Biochemist: A leucine on one of the target's loops lies against several residues of our nanobody. The target is a bacterial DUF4258 domain-containing protein, and both chains are numbered sequentially.

Target: MPTFLSYKEDKMSSFEPPYFEIVTPLGIKVRTTLSHWTKIITIKHPIMAGQENIVKQTLQFPTEIRRSKTDLDVYLYYKYQLPYFVCVVAKHLNRDGFIITAYRTNNIKRGDLIWTT

Starting nanobody: QVQLQESGGGLVQAGGSLRLSCAASGNTISGYQMGWYRQAPGKERELVASISSSRNTKYADSVKGRFTISRDNAKNTVYLQMNSLKPEDTAVYYCAAQDFYYDDDSPEPVPEYEYWGQGTQVTVSS

Predicted structure:
């Protein structure tokens, strides 16, 4: 049963400069590194390649924000982008946050609603 | 590895209060989401309260306003303050520590490691 230490190491990678950072409506500065963004677009969600701007917009001007039912430090930022939503998943720690993943969805949004426009 | 030991359970009259403690050893709890669960005879185990490493909390509807979860990372201990106890709160109470991984195909975190205490009995008499 492998441990996902690489996520925790990326999350804790204070020695790597941010690729980008966005302050969200929750007042949290959410960031990613180039290495982590590269994992997202090459391994996880290739359709997100080149989509940094929509990810930034989703964090800055989401349609709604939901909180994970299982990890209470995980937030799901949704933005409507006809005909789908973009979801940016971030872990918050105090006033900072890290992108876990980003993807497109047209299905039921997950988590408990905590903020909406 | 985290070992968890609950204490503070017992018999109390309805309307009374108890404070449960969960002492951790073997590793620090600072990076774990901690929780209290309970199981009454013949019922499924249910979440009572959770507190994340950033101290975000969640409560079962049945205990909101009456129970408070807190953590003291320096003492490696989690607490459940239970006020205004009711007979339906009677159960074995378990402390749990959870660490998560993030499934590449799902936005919802999945528990990777779960550590459980042995439980402490809380009995609320009418």
């Amino acid at each position: 049963m492998p441990t996902f230490l690489s996520y925790k190491e990326d999350k804790m990678s204070s020695f790597e400069p941010p690729y980008f950072e966005i302050v969200t409506p929750l007042g949290i500065k959410v960031r990613t590194t180039l290495s982590h963004w590269t994992k997202i677009i090459t391994i996880k969600h290739p359709i997100m390649a080149g989509q940094e701007n929509i990810v930034k917009q989703t964090l800055q001007f989401p349609t709604e924000i939901r909180r994970s039912k299982t990890d209470l430090d995980v937030y799901l930022y949704y933005k409507y982008q006809l005909p789908y939503f973009v979801c940016v998943v971030a872990k918050h720690l105090n006033r900072d946050g890290f992108i876990i993943t980003a993807y497109r969805t047209n299905n039921i949004k997950r988590g408990d609603l905590i903020w909406t426009t | 590895q985290v070992q968890l030991q609950e204490s503070g359970g017992g018999l109390v009259q309805a309307g009374g209060s108890l404070r449960l403690s969960c002492a951790a050893s073997g590793n620090t709890i600072s990076g774990y989401q901690m929780g209290w669960y309970r199981q009454a005879p013949g019922k499924e185990r249910e979440l009572v309260a959770s507190i994340s490493s950033s101290r975000n909390t969640k409560y079962a509807d049945s205990v909101k306003g009456r129970f408070t979860i807190s953590r003291d990372n320096a003492k490696n201990t989690v607490y459940l303050q239970m006020n205004s106890l009711k007979p339906e709160d009677t159960a074995v109470y378990y402390c749990a520590a959870q660490d998560f991984y993030y499934d590449d195909d799902s936005p919802e975190p999945v528990p990777e490691y779960e550590y459980w205490g042995q439980g402490t009995q809380v009995t609320v008499s009418s």

Structural biologist: That leucine is L72, met by the binder's Q33 and CDR2, while CDR3 reaches toward the target's F4, K44 and R110. Every structure and every gain, loss or tie here is a computational estimate, not a measurement.

Biochemist: Summarise the binding consequence of E108→Y in the binder's CDR3.

Structural biologist: Greatly reduced predicted binding. E108 hydrogen-bonds to the target's S68, T70 and K69 backbone, and lies against R110. The tyrosine candidate has no reliable pose. A bulky ring probably cannot replace the carboxylate in that polar network.

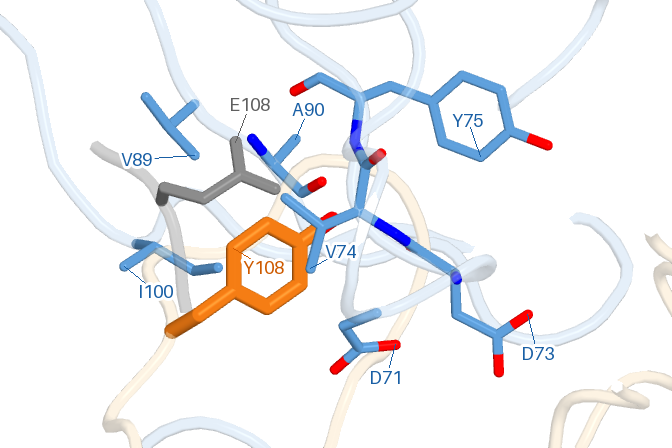
E108→Y overlaid on the baseline pose near target D71, V74 and V89, with the old side chain gray, the new orange and target residues blue. Dashes in these pictures mark polar contacts in a single prediction; the description keeps to bonds found in a majority of the models.

Biochemist: So if I introduce S50→T in CDR2, does binding go down?

Structural biologist: Yes, the prediction drops sharply. S50 only grazes the target's L72, yet with threonine the complex cannot be placed with confidence. So faint a contact doesn't explain the loss, though the added methyl might crowd its neighbours.

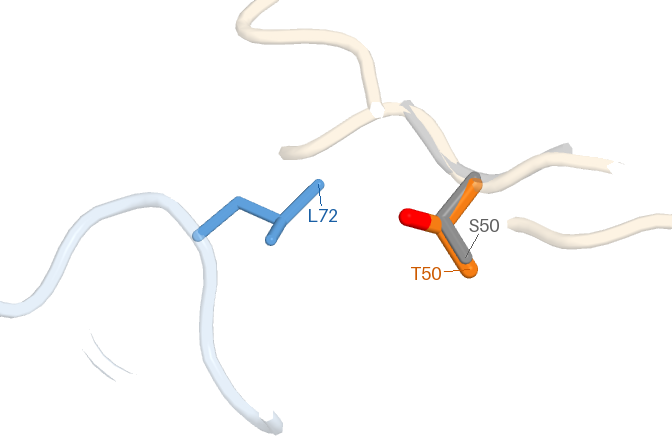
S50→T overlaid on the baseline pose beside target L72.

Biochemist: Does the Y101→I candidate lose affinity?

Structural biologist: No, it gains predicted affinity and becomes the baseline. Both side chains rest against the target's F4, so a smaller hydrophobic group seems sufficient. The binder's neighbouring Y102 picks up target V89 and T101 while losing Y7 and a hydrogen bond to D71. That mixed exchange leaves the cause unclear.

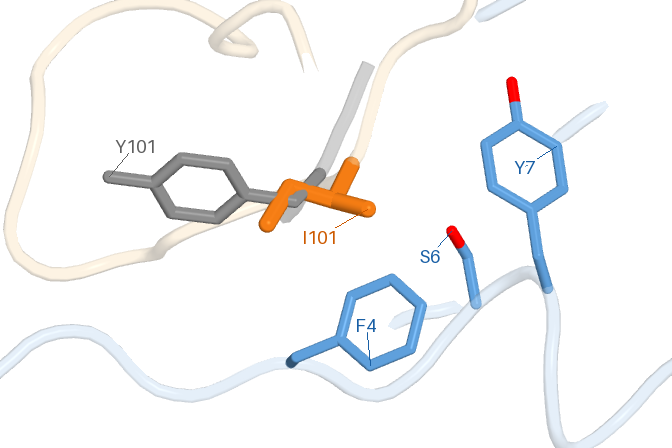
Y101→I with target F4, S6 and Y7.

Biochemist: Summarise the effect of P107→G, also in CDR3.

Structural biologist: Greatly enhanced predicted binding, so we carry it forward. Proline just brushes the target's R110, and glycine sits lightly against V89, I100, T101 and R110. The binder's Y102 gives up V89 and T101 but hydrogen-bonds to D71 and K91, and its D104 trades a bond to H45 for backbone pairing with T3. I infer that a flexible residue without a side chain lets the loop settle better.

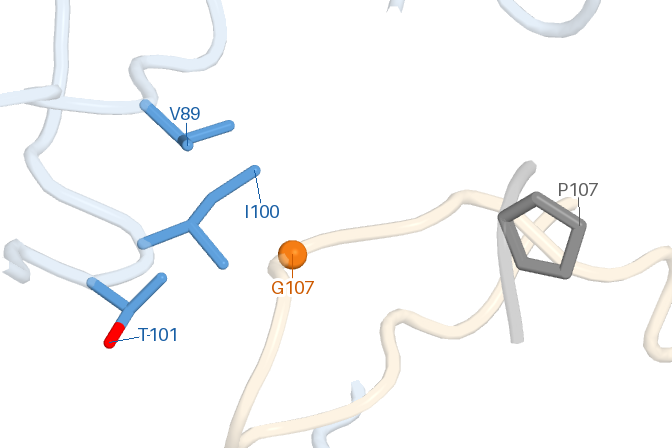
P107→G near target V89, I100 and T101, with the old binder overlaid on the new pose.

Biochemist: If I introduce Y102→D, does binding go down?

Structural biologist: Yes, it falls steeply in the prediction. Y102 pairs its backbone with the target's L5, nestles among Y7, V74 and I100, and hydrogen-bonds to D71 and K91. Aspartate yields no trustworthy pose. It is probably too short and polar to fill that space.

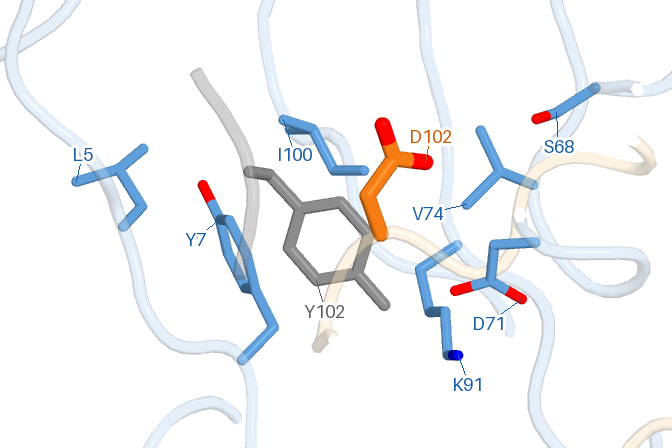
Y102→D overlaid on the baseline pose among target Y7, D71, V74, K91 and I100.

Biochemist: Does F100→K cost affinity?

Structural biologist: Yes, much of the predicted affinity is lost. The binder's F100 lies across target T70 and D71, whereas lysine offers just a hydrogen bond to the T70 backbone. Despite new contacts elsewhere, the binder's I101 and D103 leave F4, and Y102 loses its pairing with L5. The ring may brace this whole stretch of CDR3.

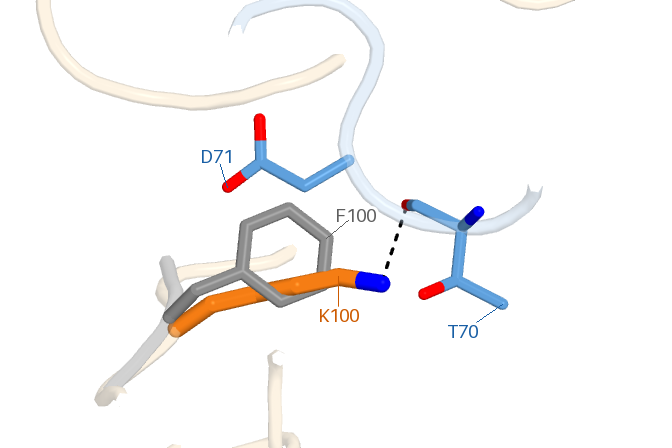
F100→K with target T70 and D71.

Biochemist: Summarise what D105→W does to binding.

Structural biologist: Essentially unaltered predicted binding, so the baseline keeps aspartate. Either residue hydrogen-bonds through its backbone to the target's H45. Tryptophan also leans on that histidine, but the binder's D104 loses touch with L5. The backbone bond may matter more here than the side chain.

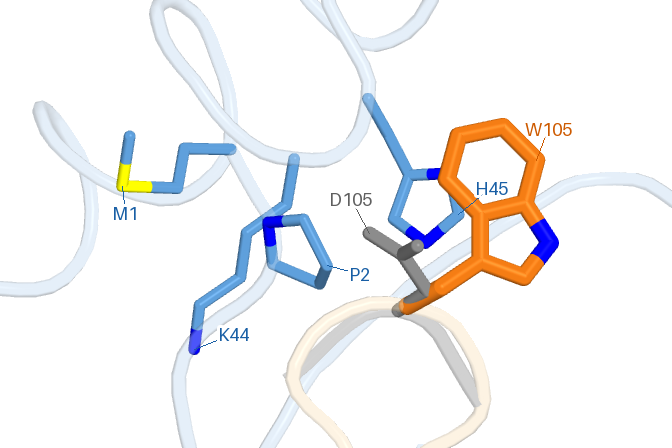
D105→W near target P2, K44 and H45.

Biochemist: And if I introduce N56→W in CDR2, does binding go down?

Structural biologist: No, it holds about steady in the model, and the baseline stays. N56 touches the target's L72 and hydrogen-bonds to its backbone, to D73 and to Y75. Tryptophan keeps the Y75 bond and lies against R67, while the binder's T57 loses its backbone bond to R67. The broad ring plausibly offsets the lost polar contacts.

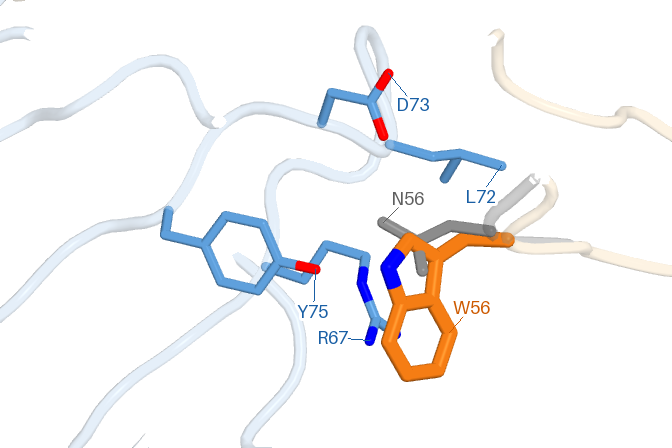
N56→W with target R67, L72, D73 and Y75.

Biochemist: Does the P109→Q candidate lose affinity?

Structural biologist: Yes, the predicted loss is large. The binder's P109 fits against target T70, D71 and V74, and glutamine leaves the docking uncertain. Proline likely supplies both a compact nonpolar surface and a fixed bend in CDR3.

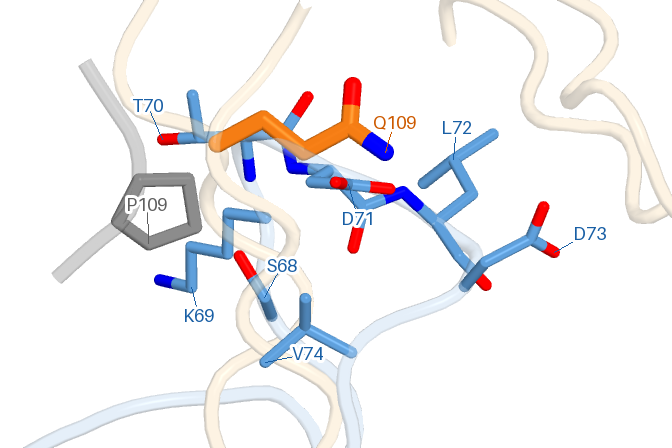
P109→Q overlaid on the baseline pose near target T70, D71 and V74.

Biochemist: Summarise the consequence of D104→L.

Structural biologist: Enhanced predicted binding, and this is the new baseline. Aspartate touches the target's T3, L5 and K44, with a side-chain hydrogen bond to T3. Leucine gives up that bond and L5, but keeps the backbone bonds to T3 and T101 and reaches K39 and I43 on the helix. The binder's D105 also settles against K44. Lysines have long hydrocarbon stems, so with I43 they probably form a patch that suits leucine despite their charge.

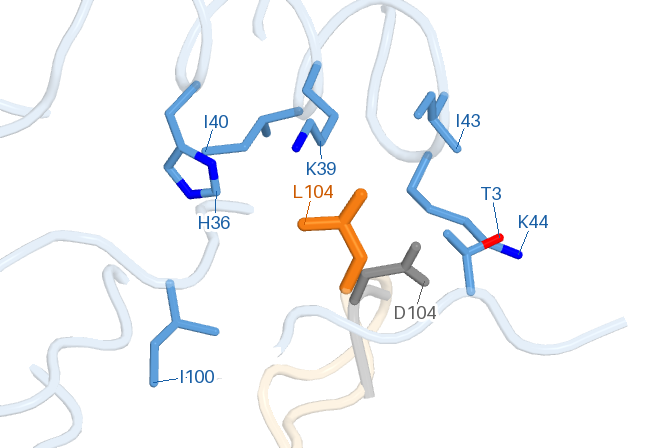
D104→L with target T3, K39, I43 and K44.

Biochemist: So with G107→V, does binding go down?

Structural biologist: Yes, it is predicted to drop a long way. Where glycine sits lightly, valine presses against the target's L76, Y103 and R110. The binder's L104 loses its side-chain contacts with T3 and K39, and D105 its backbone bond to H45, although both find other partners. The added bulk seems to displace the loop.

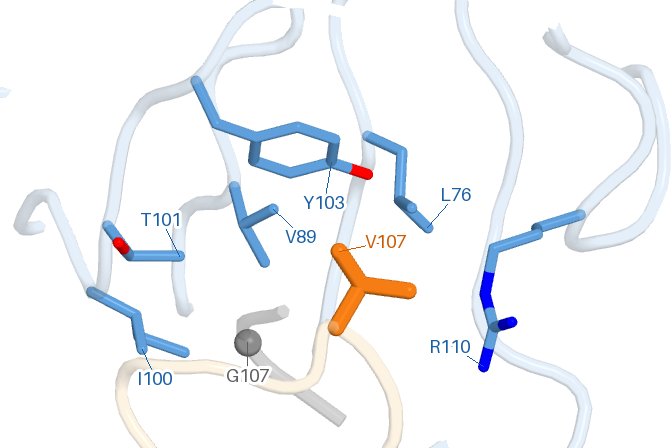
G107→V with target L76, V89, Y103 and R110.

Biochemist: Does Y102→Q lose affinity for the target?

Structural biologist: Yes, heavily by the computed estimate, and no dependable pose emerges. Glutamine can form hydrogen bonds, but lacks the ring that meets the target's L5, Y7, V74 and I100. Since uncharged glutamine fares like aspartate, the missing ring is a likelier cause than charge.

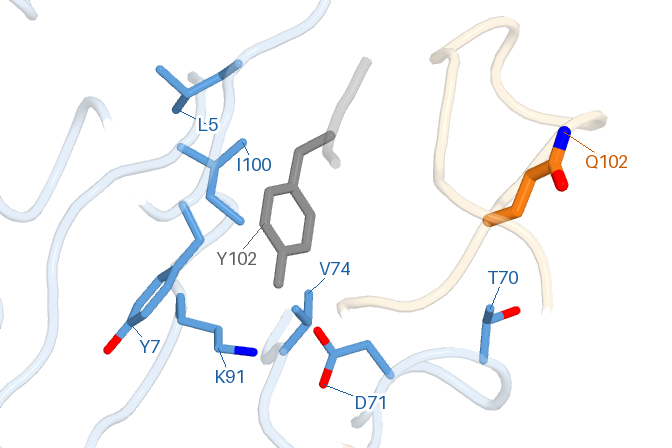
Y102→Q overlaid on the baseline pose among target L5, Y7, V74, K91 and I100.

Biochemist: Summarise the outcome for S52→Q in CDR2.

Structural biologist: Predicted binding is about unchanged, so serine stays. It touches the target's L72 and hydrogen-bonds to D73. Glutamine touches both and bonds to D71 instead, while the binder's S53 loses its D73 bond and L104 slips off I43. This looks like an even trade between neighbouring aspartates.

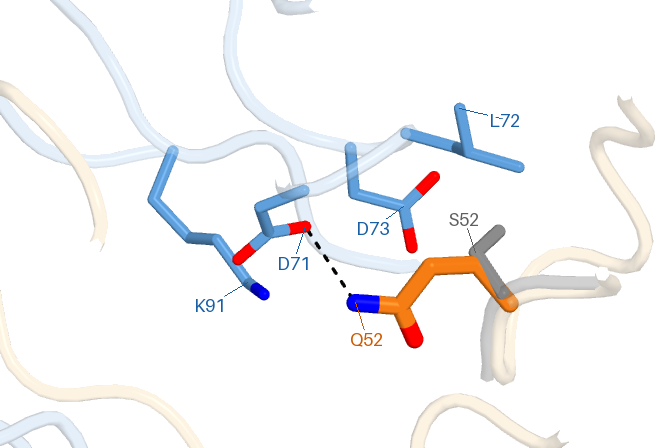
S52→Q with target D71, L72 and D73.

Biochemist: If I introduce G107→S, does binding go down?

Structural biologist: Yes, the modelled drop is large. Serine makes firmer contact than glycine, against the target's V89 and Y103, but the binder's L104 comes away from K39 and I43, and D105 loses its bond to H45. Proline, valine and serine all trail glycine, suggesting that this turn needs either the empty space or backbone angles that glycine adopts most easily.

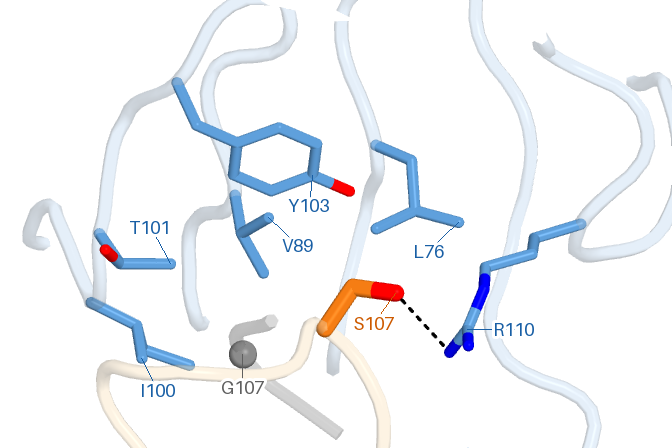
G107→S with target V89, Y103 and R110.

Biochemist: Does the K58→Q candidate lose affinity?

Structural biologist: No, predicted affinity is roughly preserved, and the baseline keeps lysine. Either CDR2 residue hydrogen-bonds to the target's K69 backbone and lies against L72, so the positive charge appears dispensable.

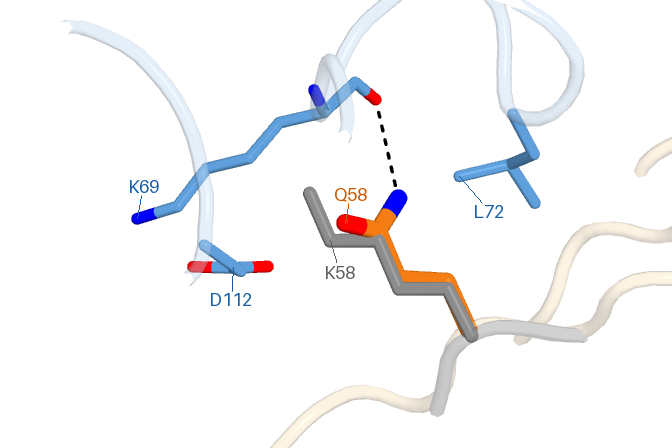
K58→Q with target K69, L72 and D112.

Biochemist: Which design comes out best overall?

Structural biologist: The one carrying Y101→I + P107→G + D104→L. It is predicted to bind far better than the start, and its modelled interface is confident.

Final nanobody: QVQLQESGGGLVQAGGSLRLSCAASGNTISGYQMGWYRQAPGKERELVASISSSRNTKYADSVKGRFTISRDNAKNTVYLQMNSLKPEDTAVYYCAAQDFIYDLDSGEPVPEYEYWGQGTQVTVSS

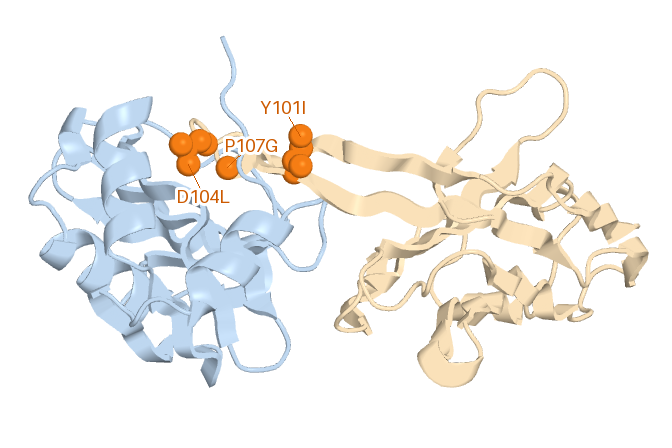
The whole final complex, with the target pale blue, the binder pale orange and side chains that differ from the start as orange spheres.

Biochemist: What does this target want from a binder?

Structural biologist: The predictions favor a CDR3 anchored by tyrosine at 102, its ring among the target's L5, Y7, V74 and I100 and its hydroxyl toward D71 and K91. They favor F100 and P109 against the target's T70 and D71, and glutamate at 108, which forms a salt bridge with R110 in the final model. Isoleucine at 101 suits the target's F4, leucine at 104 suits the helix around I43, and glycine at 107 appears to let the loop seat itself.

The binder's Q33 and CDR2 surround the target's L72, with polar CDR2 side chains bonding to D73. Binder positions 52, 56, 58 and 105 each tolerate the change tried, without clear gain. The predictions argue against polar replacements for F100, Y102 or P109, tyrosine at 108, threonine at 50 and a side chain at 107, even when it adds contacts of its own.